# Antibody variants against a Bacilli DNA topoisomerase domain protein

The target, a DNA topoisomerase domain protein from Bacilli: MNLNNREETITLLKELNEKGYQYVVRDEDMPYLCCFSLKPKKYLDINGWGYIDPDAPKAMMAYAIKNTDITEISWSNRSATSITDFLVGA

The starting antibody Fv, numbered sequentially along each chain: VH: EVKLVESGGDLVKPGGSLKLSCAASGFTFSLIGMSWVRQTPDKRLEWVATINHDGSEKYYPDSVKGRFTISRDNAKNTLYLQMSSLKSEDTAMYYCARFLNPPLSEMEYWGQGTTVTVSS VL: DIELTQSPSSLTVTAGEKVTMSCKSSQSLYNSLNNADLLTWYQQKPGQPPKLLIYWADARASGVPDRFTGSGSGRDFTLTISSVQAEDLAVYYCQNPNLYQTTFGAGTKLELK

Predicted complex (target, then binder):
């Protein structure tokens, strides 16, 4: 299924949240959302979000969802969006 | 901007060893996974090795598993490929490639390549 | 292992013509959690490394001209060049991207008359 669809993406976010993903972001101008298990931050030299913390527990590999219609999750956001908080408001 | 420069390609005999380097600049190297991909004389592309951002996970196809080791030094912004027990079928142009941003593994940035020739 | 079969192996066309080329996978490349078909296209011009054109079957990489369009789903994918330019002389490769095992098609060589 290749449709960009808000409800379909919310279902996928619920599934990823159950697997341990806690944060969702969008890299600059990209047609996908990225999910992280630990809180990422912005890196301007890659125009994207990433996670480096040598002292934290091992993060799960980040995961992408093809989506263009959840526009409130964007590169202009100052910090990563909590998936749990987003799902409550959805 | 993003720049990747391979070096260390050479002519070697079968059974020999060689270590390739890839110098990276223009991005925070420790954020992003890297791969080696080779192009054989018949122009086929073959994936050779992948390493994640901190070097904790490494992946290889069966054709090189046990003979090649990918590694990285994040303090020096350098990717390596240690090759041993080289065979004639390892003759190729070797590219290092940087993935798109996490979590993607499509290869947006490629170096110019370094040539490895394995012959008697 | 996933096998990718590209056809035709080569094409000769006149500048300005529409070109299509095919990549067929031995298994479906659709991933329901990504909501995407995981098929990548690269262009390799003579003497250069490969260049990313299309990812996720139909997403154009940065800086890729509008004349390049990726399409298809499941096992069957197409790259279309709507009006071939002289600089499009290249070999085009499809790829099944995967951290554990990635494969490339054998390529389609585009030549101009």
């Amino acid at each position: 299924m290749n449709l960009n669809n808000r409800e379909e993406t919310i279902t996928l976010l619920k599934e990823l949240n159950e697997k341990g993903y806690q944060y969702v972001v969008r890299d600059e101008d990209m047609p996908y959302l990225c999910c992280f298990s630990l809180k990422p931050k912005k890196y301007l030299d890659i125009n994207g979000w990433g996670y480096i913390d040598p002292d934290a527990p091992k993060a799960m590999m980040a995961y992408a969802i093809k989506n263009t219609d959840i526009t409130e999750i964007s590169w202009s956001n100052r910090s990563a969006t909590s998936i749990t908080d987003f799902l409550v408001g959805a | 901007e993003v720049k990747l420069v391979e070096s260390g390609g050479d002519l070697v005999k079968p059974g020999g060893s060689l270590k390739l380097s890839c110098a990276a600049s223009g991005f925070t190297f420790s954020l992003i996974g890297m791969s080696w991909v080779r192009q054989t004389p018949d122009k086929r592309l073959e994936w050779v090795a992948t390493i994640n951002h901190d070097g904790s996970e490494k992946y290889y196809p069966d054709s090189v598993k046990g003979r090649f080791t990918i590694s990285r030094d994040n303090a020096k912004n350098t990717l390596y490929l240690q090759m041993s027990s080289l065979k004639s079928e390892d003759t190729a142009m070797y590219y290092c490639a940087r993935f798109l941003n996490p979590p993607l593994s499509e290869m947006e940035y490629w170096g110019q390549g370094t040539t490895v020739t394995v012959s008697s | 292992d996933i096998e990718l079969t590209q056809s035709p192996s080569s094409l000769t066309v006149t500048a300005g013509e529409k070109v299509t080329m095919s990549c067929k996978s031995s298994q479906s490349l659709y991933n329901s959690l990504n909501n995407a078909d995981l098929l990548t296209w690269y262009q390799q011009k003579p003497g250069q490394p490969p260049k990313l054109l299309i990812y996720w079957a139909d997403a154009r990489a940065s800086g890729v001209p509008d004349r390049f369009t990726g399409s298809g789903s499941g096992r069957d994918f197409t790259l279309t060049i709507s009006s071939v330019q002289a600089e499009d002389l290249a070999v085009y490769y499809c790829q099944n991207p995967n951290l554990y095992q990635t494969t490339f098609g054998a390529g389609t060589k585009l030549e101009l008359k």

All structures are computed, and every change in binding reflects a prediction about the modelled interface rather than a measurement.

## The VL loops and VH CDR-H3

The first design combines VL p.Ser32Arg and p.Ala59Ile and is expected to enhance affinity greatly. Ser32 only grazes target Leu12, whereas the long, positive arginine forms a salt bridge with Glu15 on the target's helix. In CDR-L2, the bulkier Ile59 packs against target Pro31 and Lys66, where alanine made little contact. Either may contribute, and this design becomes the reference.

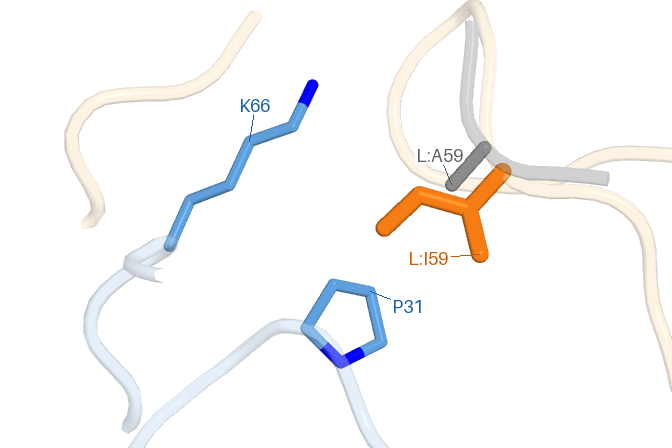
VL p.Ala59Ile beside target Pro31 and Lys66, with the old side chain gray, the new one orange and target residues blue. These views use one predicted model apiece and draw its polar contacts as dashes; some don't hold up in repeat predictions, and the text doesn't count them.

VH p.Phe27Lys, p.Leu31Gly, p.Asp54Leu and p.Asn101Tyr together are expected to reduce affinity. Glycine gives up Leu31's packing on target Tyr43, Ile46, Gly50 and Tyr51, and Tyr101 trades hydrogen bonds to target Asp27 and Ile46 for one to the Trp49 backbone. The pose shifts, and Leu54's new contact with target Pro57 apparently cannot compensate.

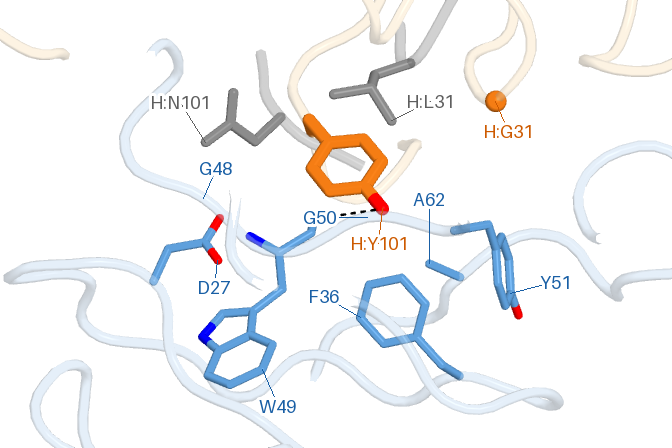
VH p.Asn101Tyr and p.Leu31Gly near target Asp27, Trp49, Gly50 and Tyr51.

A large reduction in affinity is expected from VH p.His53Met, p.Arg98Leu, p.Pro102Tyr and p.Pro103Met. No reliable pose emerges. In the reference, Pro102 rests on target Phe36 and Tyr51, and Pro103 on Cys34 and Ala62 to Ala64. Larger, more flexible replacements may crowd this surface and loosen CDR-H3.

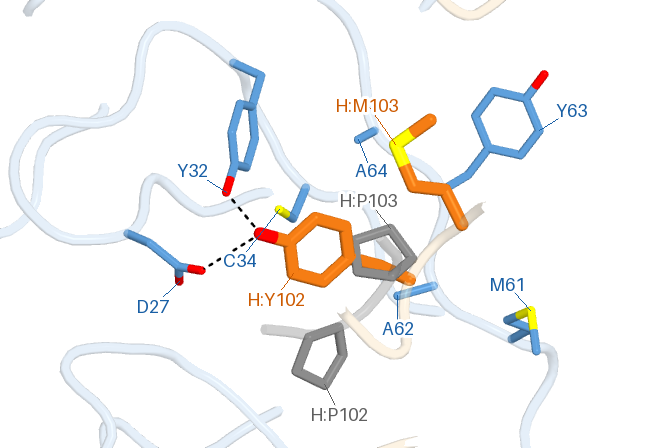
VH p.Pro102Tyr and p.Pro103Met with target Cys34 and Met61 to Ala64.

The next design, VH p.His53Phe and p.Leu104Val with VL p.Asn31Glu and p.Asn34Lys, is expected to enhance affinity. Phe53 extends histidine's contact with target Tyr51 to Pro54, Ala59 and Met60, a largely nonpolar patch suited to its ring. Val104 still packs on target Tyr32. Both VL changes forfeit hydrogen bonds to target Tyr63, although Lys34 keeps its packing there and its backbone bond to target Lys66. The added VH packing plausibly outweighs these losses, and the design becomes the reference.

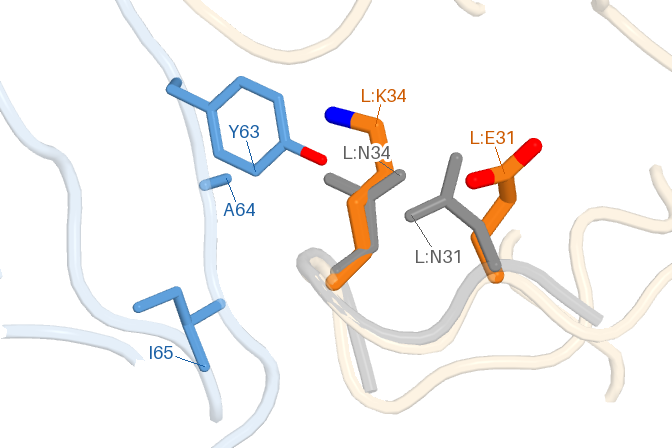
VL p.Asn34Lys and p.Asn31Glu beside target Tyr63, Ala64 and Ile65.

## Around target Tyr32 and the VH loops

Combining VH p.Gly26Ala with VL p.Arg32Phe, p.Tyr55Arg and p.Leu99Phe is expected to reduce affinity sharply. The complex cannot be placed with confidence, so explanations rest on the old contacts. Phenylalanine cannot reproduce Arg32's salt bridge, and arginine may be a poor substitute for framework Tyr55 against target Tyr32.

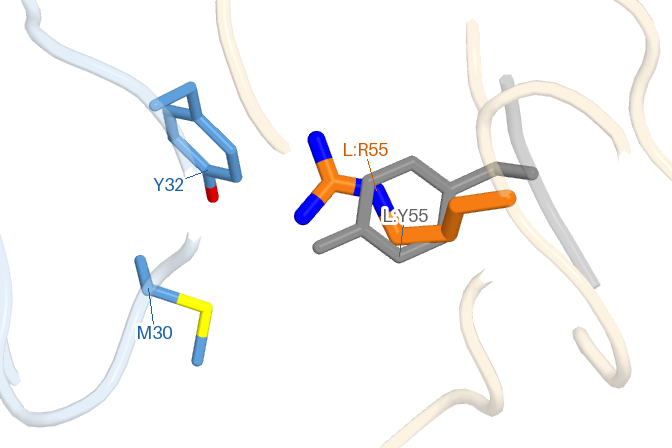
VL p.Tyr55Arg near target Met30 and Tyr32, with the variant laid onto the earlier pose.

With VH p.Gly26Ser and p.Ser30Tyr plus VL p.Tyr55Lys, affinity is expected to fall steeply. Tyr30 gains packing on target Pro54, but Lys55 merely brushes target Met30 and Tyr32, and VH Asn101 loses its hydrogen bond to the latter. This suggests that VL position 55 suits an aromatic ring, although both designs testing it also replace VH Gly26.

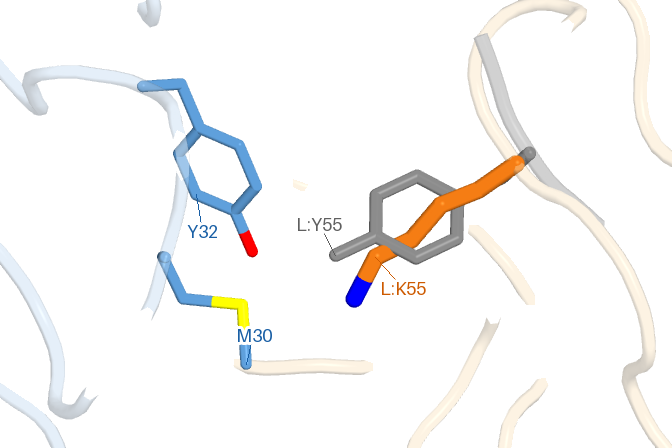
VL p.Tyr55Lys beside target Met30 and Tyr32.

VH p.Ile32Leu, p.Asn52Ser and p.Asp54Asn are jointly expected to enhance affinity. Ser52 packs on target Met61, which asparagine did not steadily reach, and VH Glu57 joins it; the smaller residue may allow a closer approach. VL Tyr55 also gains a hydrogen bond to target Tyr32. Leu32 loosens its contact with target Ile46, and Asn54 remains peripheral. These changes are carried forward as the new reference.

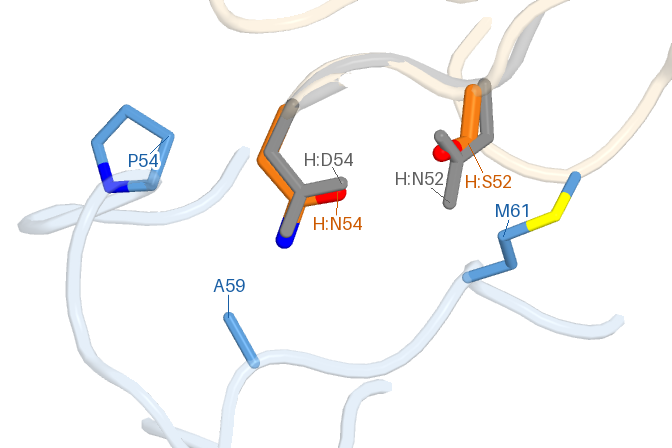
VH p.Asn52Ser and p.Asp54Asn with target Pro54, Ala59 and Met61.

For VH p.Leu31Ile and p.Phe99Leu with VL p.Trp56Thr, the expectation is a large reduction in affinity. Ile31 keeps target Tyr43 and Ile46 but loses Gly50 and Pro54. Thr56 hydrogen-bonds to target Tyr32, yet lacks tryptophan's reach to Ala64 and Lys66. Lost packing on both chains is a likely cause.

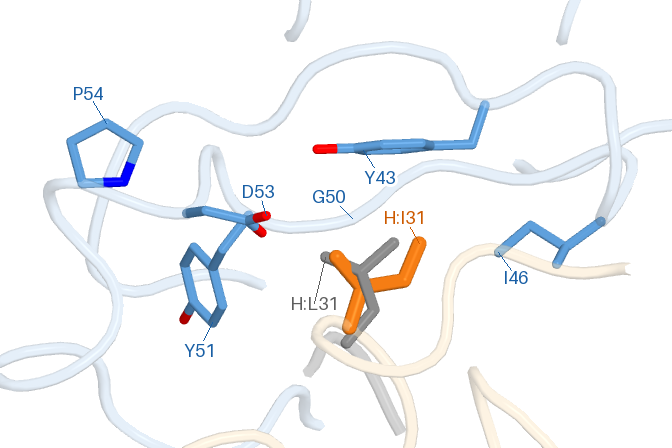
VH p.Leu31Ile among target Tyr43, Ile46, Gly50 and Pro54.

## CDR-L1 against the target's helix and strand

VL p.Leu33Arg and p.Lys34Phe are expected to reduce affinity markedly. Arg33 finds hydrogen bonds to target Ala62 and Tyr63 but abandons leucine's packing on Glu15. Phe34 packs on target Ala64, giving up Tyr63 and the backbone bond to Lys66. The pose shifts, perhaps because that bond helps align CDR-L1 with the strand.

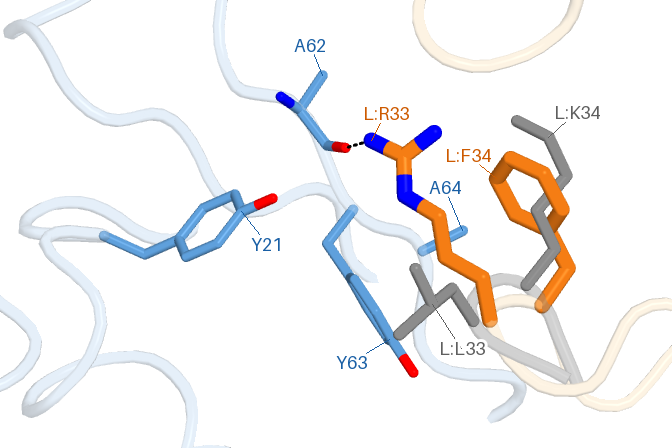
VL p.Leu33Arg and p.Lys34Phe near target Ala62, Tyr63 and Ala64, with the old binder laid onto the new pose.

A design carrying VH p.Phe27Leu and p.Leu31Ile with VL p.Arg32Phe is expected to reduce affinity substantially. Phe32 exchanges the salt bridge for packing on target Leu12. Ile31 now holds target Tyr43 and Pro54 but misses Ile46 and Gly50. Isoleucine branches closer to the backbone than leucine, which may explain why it covers only part of this patch in both designs.

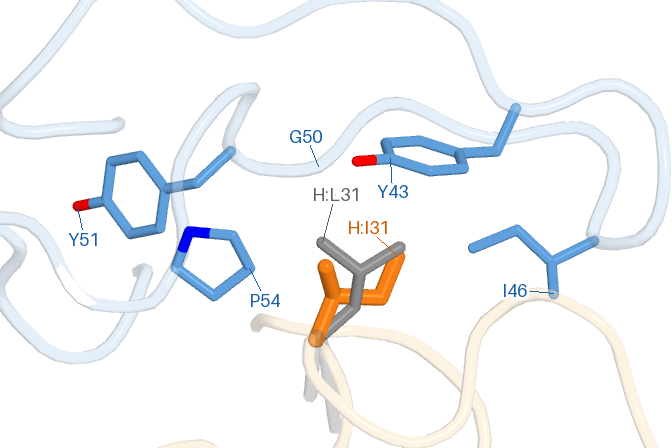
VH p.Leu31Ile with target Tyr43, Ile46, Gly50, Tyr51 and Pro54.

Restoring two starting residues, through VL p.Lys34Asn and p.Ile59Ala, is expected to reduce affinity. Asn34 recovers hydrogen bonds to target Tyr63 and the Ala64 backbone, while Ala59 loses the packing on target Pro31 and Lys66. That packing may be worth more than the polar contacts, but neither change is tested alone.

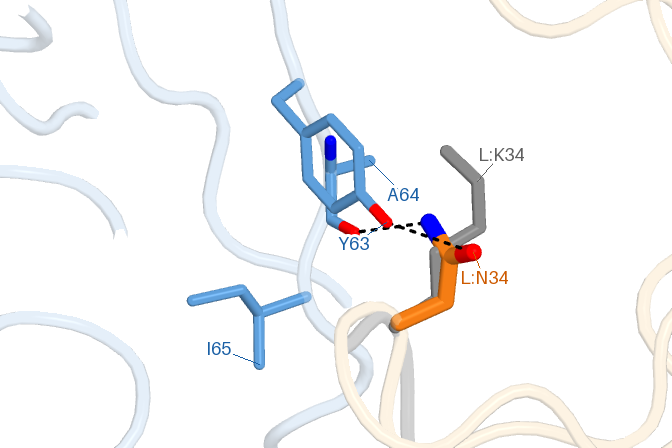
VL p.Lys34Asn beside target Tyr63, Ala64 and Ile65.

Affinity is expected to drop considerably with VH p.Phe27Arg and VL p.Leu33Met, p.Asn35Glu and p.Ile59Phe. Met33 adds contact with target Leu12 and Leu16, and Phe59 keeps isoleucine's partners. Glu35 hydrogen-bonds to target Thr9 but loses asparagine's bond to the Lys66 backbone and brings a negative charge close to target Glu8. Repulsion may offset the added contacts.

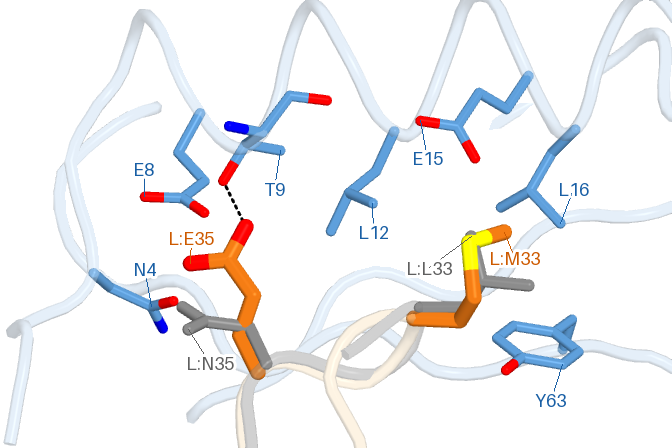
VL p.Asn35Glu and p.Leu33Met with target Glu8, Thr9, Leu12, Glu15 and Tyr63.

## CDR-H2 and the loop around target Met61

The pair VH p.Phe53Tyr and p.Phe99Ile is expected to reduce affinity strongly. Tyr53 retains target Tyr51 and Pro54 but loses Ala59, Met60 and Met61, and VH Ser52 and Glu57 also leave Met61. The added hydroxyl may fit this patch poorly. Phe99 only skims target Met61, though its replacement could affect CDR-H3's shape.

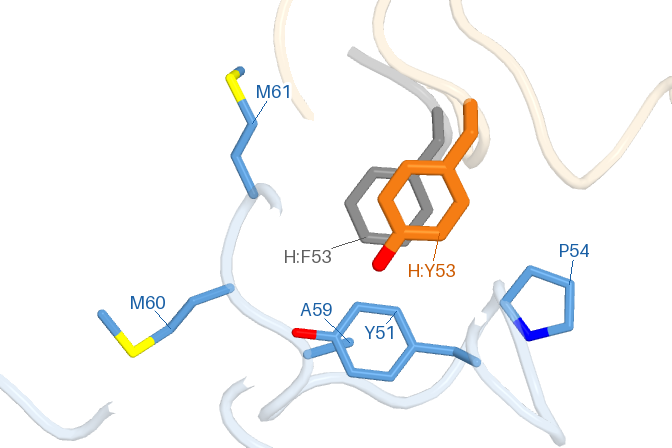
VH p.Phe53Tyr among target Tyr51, Pro54, Ala59, Met60 and Met61.

VH p.Gly26Asp, p.Leu31Phe, p.Ser52Lys and p.Leu100Gly together bring a large expected reduction in affinity. Phe31 makes no lasting contact where leucine was well packed, and Lys52 scarcely reaches target Met61. Asp26 and Gly100 lose contacts that were already marginal. The residues at 31 and 52 may be too large for their sites.

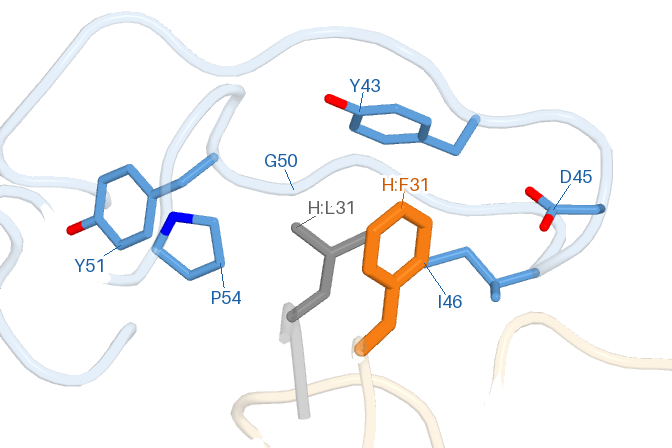
VH p.Leu31Phe near target Tyr43, Ile46, Gly50 and Pro54.

VH p.Phe27Ile and p.Phe53Trp, combined with VL p.Arg32Trp and p.Lys34Arg, are expected to reduce affinity greatly. Trp53 leaves phenylalanine's patch for target Ala56, suggesting that the double ring does not fit. Trp32 packs on target Leu12 and Glu15 without a salt bridge. Arg34 preserves lysine's contacts and adds a bond to the target Ala64 backbone, apparently too little to compensate.

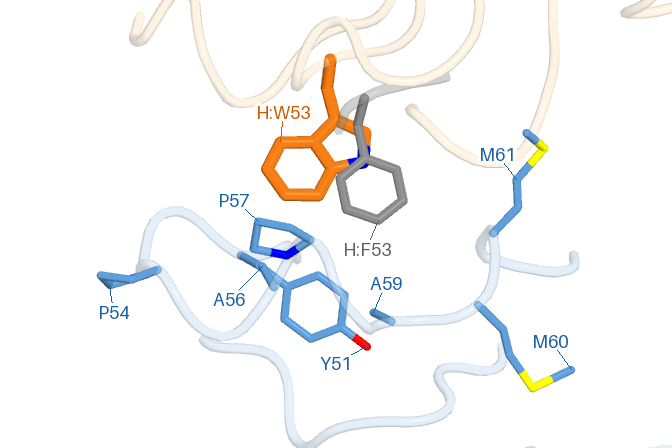
VH p.Phe53Trp with target Tyr51, Pro54, Ala56, Ala59 and Met61.

## What the target asks of a binder

The best design is the seventh, which has a confidently modelled interface and is expected to enhance affinity greatly over the start. It carries VH p.Ile32Leu, p.Asn52Ser, p.His53Phe, p.Asp54Asn and p.Leu104Val, and VL p.Asn31Glu, p.Ser32Arg, p.Asn34Lys and p.Ala59Ile.

Its sequence: VH: EVKLVESGGDLVKPGGSLKLSCAASGFTFSLLGMSWVRQTPDKRLEWVATISFNGSEKYYPDSVKGRFTISRDNAKNTLYLQMSSLKSEDTAMYYCARFLNPPVSEMEYWGQGTTVTVSS VL: DIELTQSPSSLTVTAGEKVTMSCKSSQSLYERLKNADLLTWYQQKPGQPPKLLIYWADIRASGVPDRFTGSGSGRDFTLTISSVQAEDLAVYYCQNPNLYQTTFGAGTKLELK

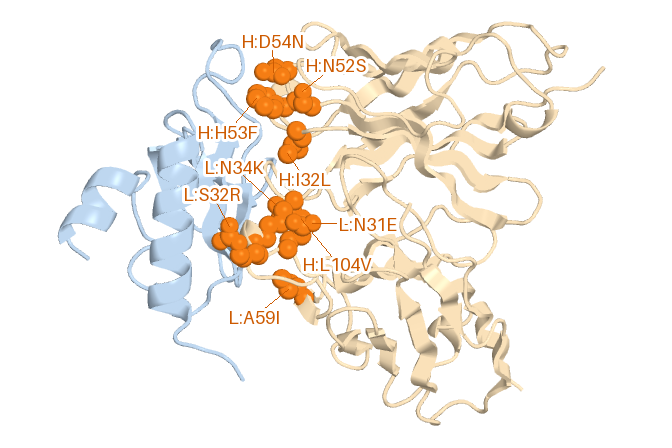
The final complex, with the target pale blue, the binder pale orange and side chains that differ from the start as orange spheres.

Because changes always come in groups, preferences at single positions are inferences. On VH, the predictions favor closely fitted nonpolar residues: leucine at 31 against target Tyr43, Ile46, Gly50 and Pro54; phenylalanine at 53 against target Tyr51 and Ala59 to Met61; and prolines at 102 and 103 over target Phe36, Cys34 and Ala62 to Ala64. A small serine at 52 suits target Met61, while Thr28 and Asn101 hydrogen-bond to target Asp45 and Tyr32, respectively.

On VL, they favor arginine at 32 opposite target Glu15, residues at 34 and 35 that keep hydrogen bonds to the target Lys66 backbone, and aromatic Tyr55 and Trp56 against target Tyr32. Ile59 packs on target Pro31 and Lys66, and Asp58 pairs with that lysine's charge.

The predictions disfavor aromatics in place of VL Arg32, positive side chains at VL 55, an acid near target Glu8, rings larger than phenylalanine at VH 53, and glycine, isoleucine or phenylalanine at VH 31. New contacts seem to help little when they come at the cost of this packing or the salt bridge to target Glu15.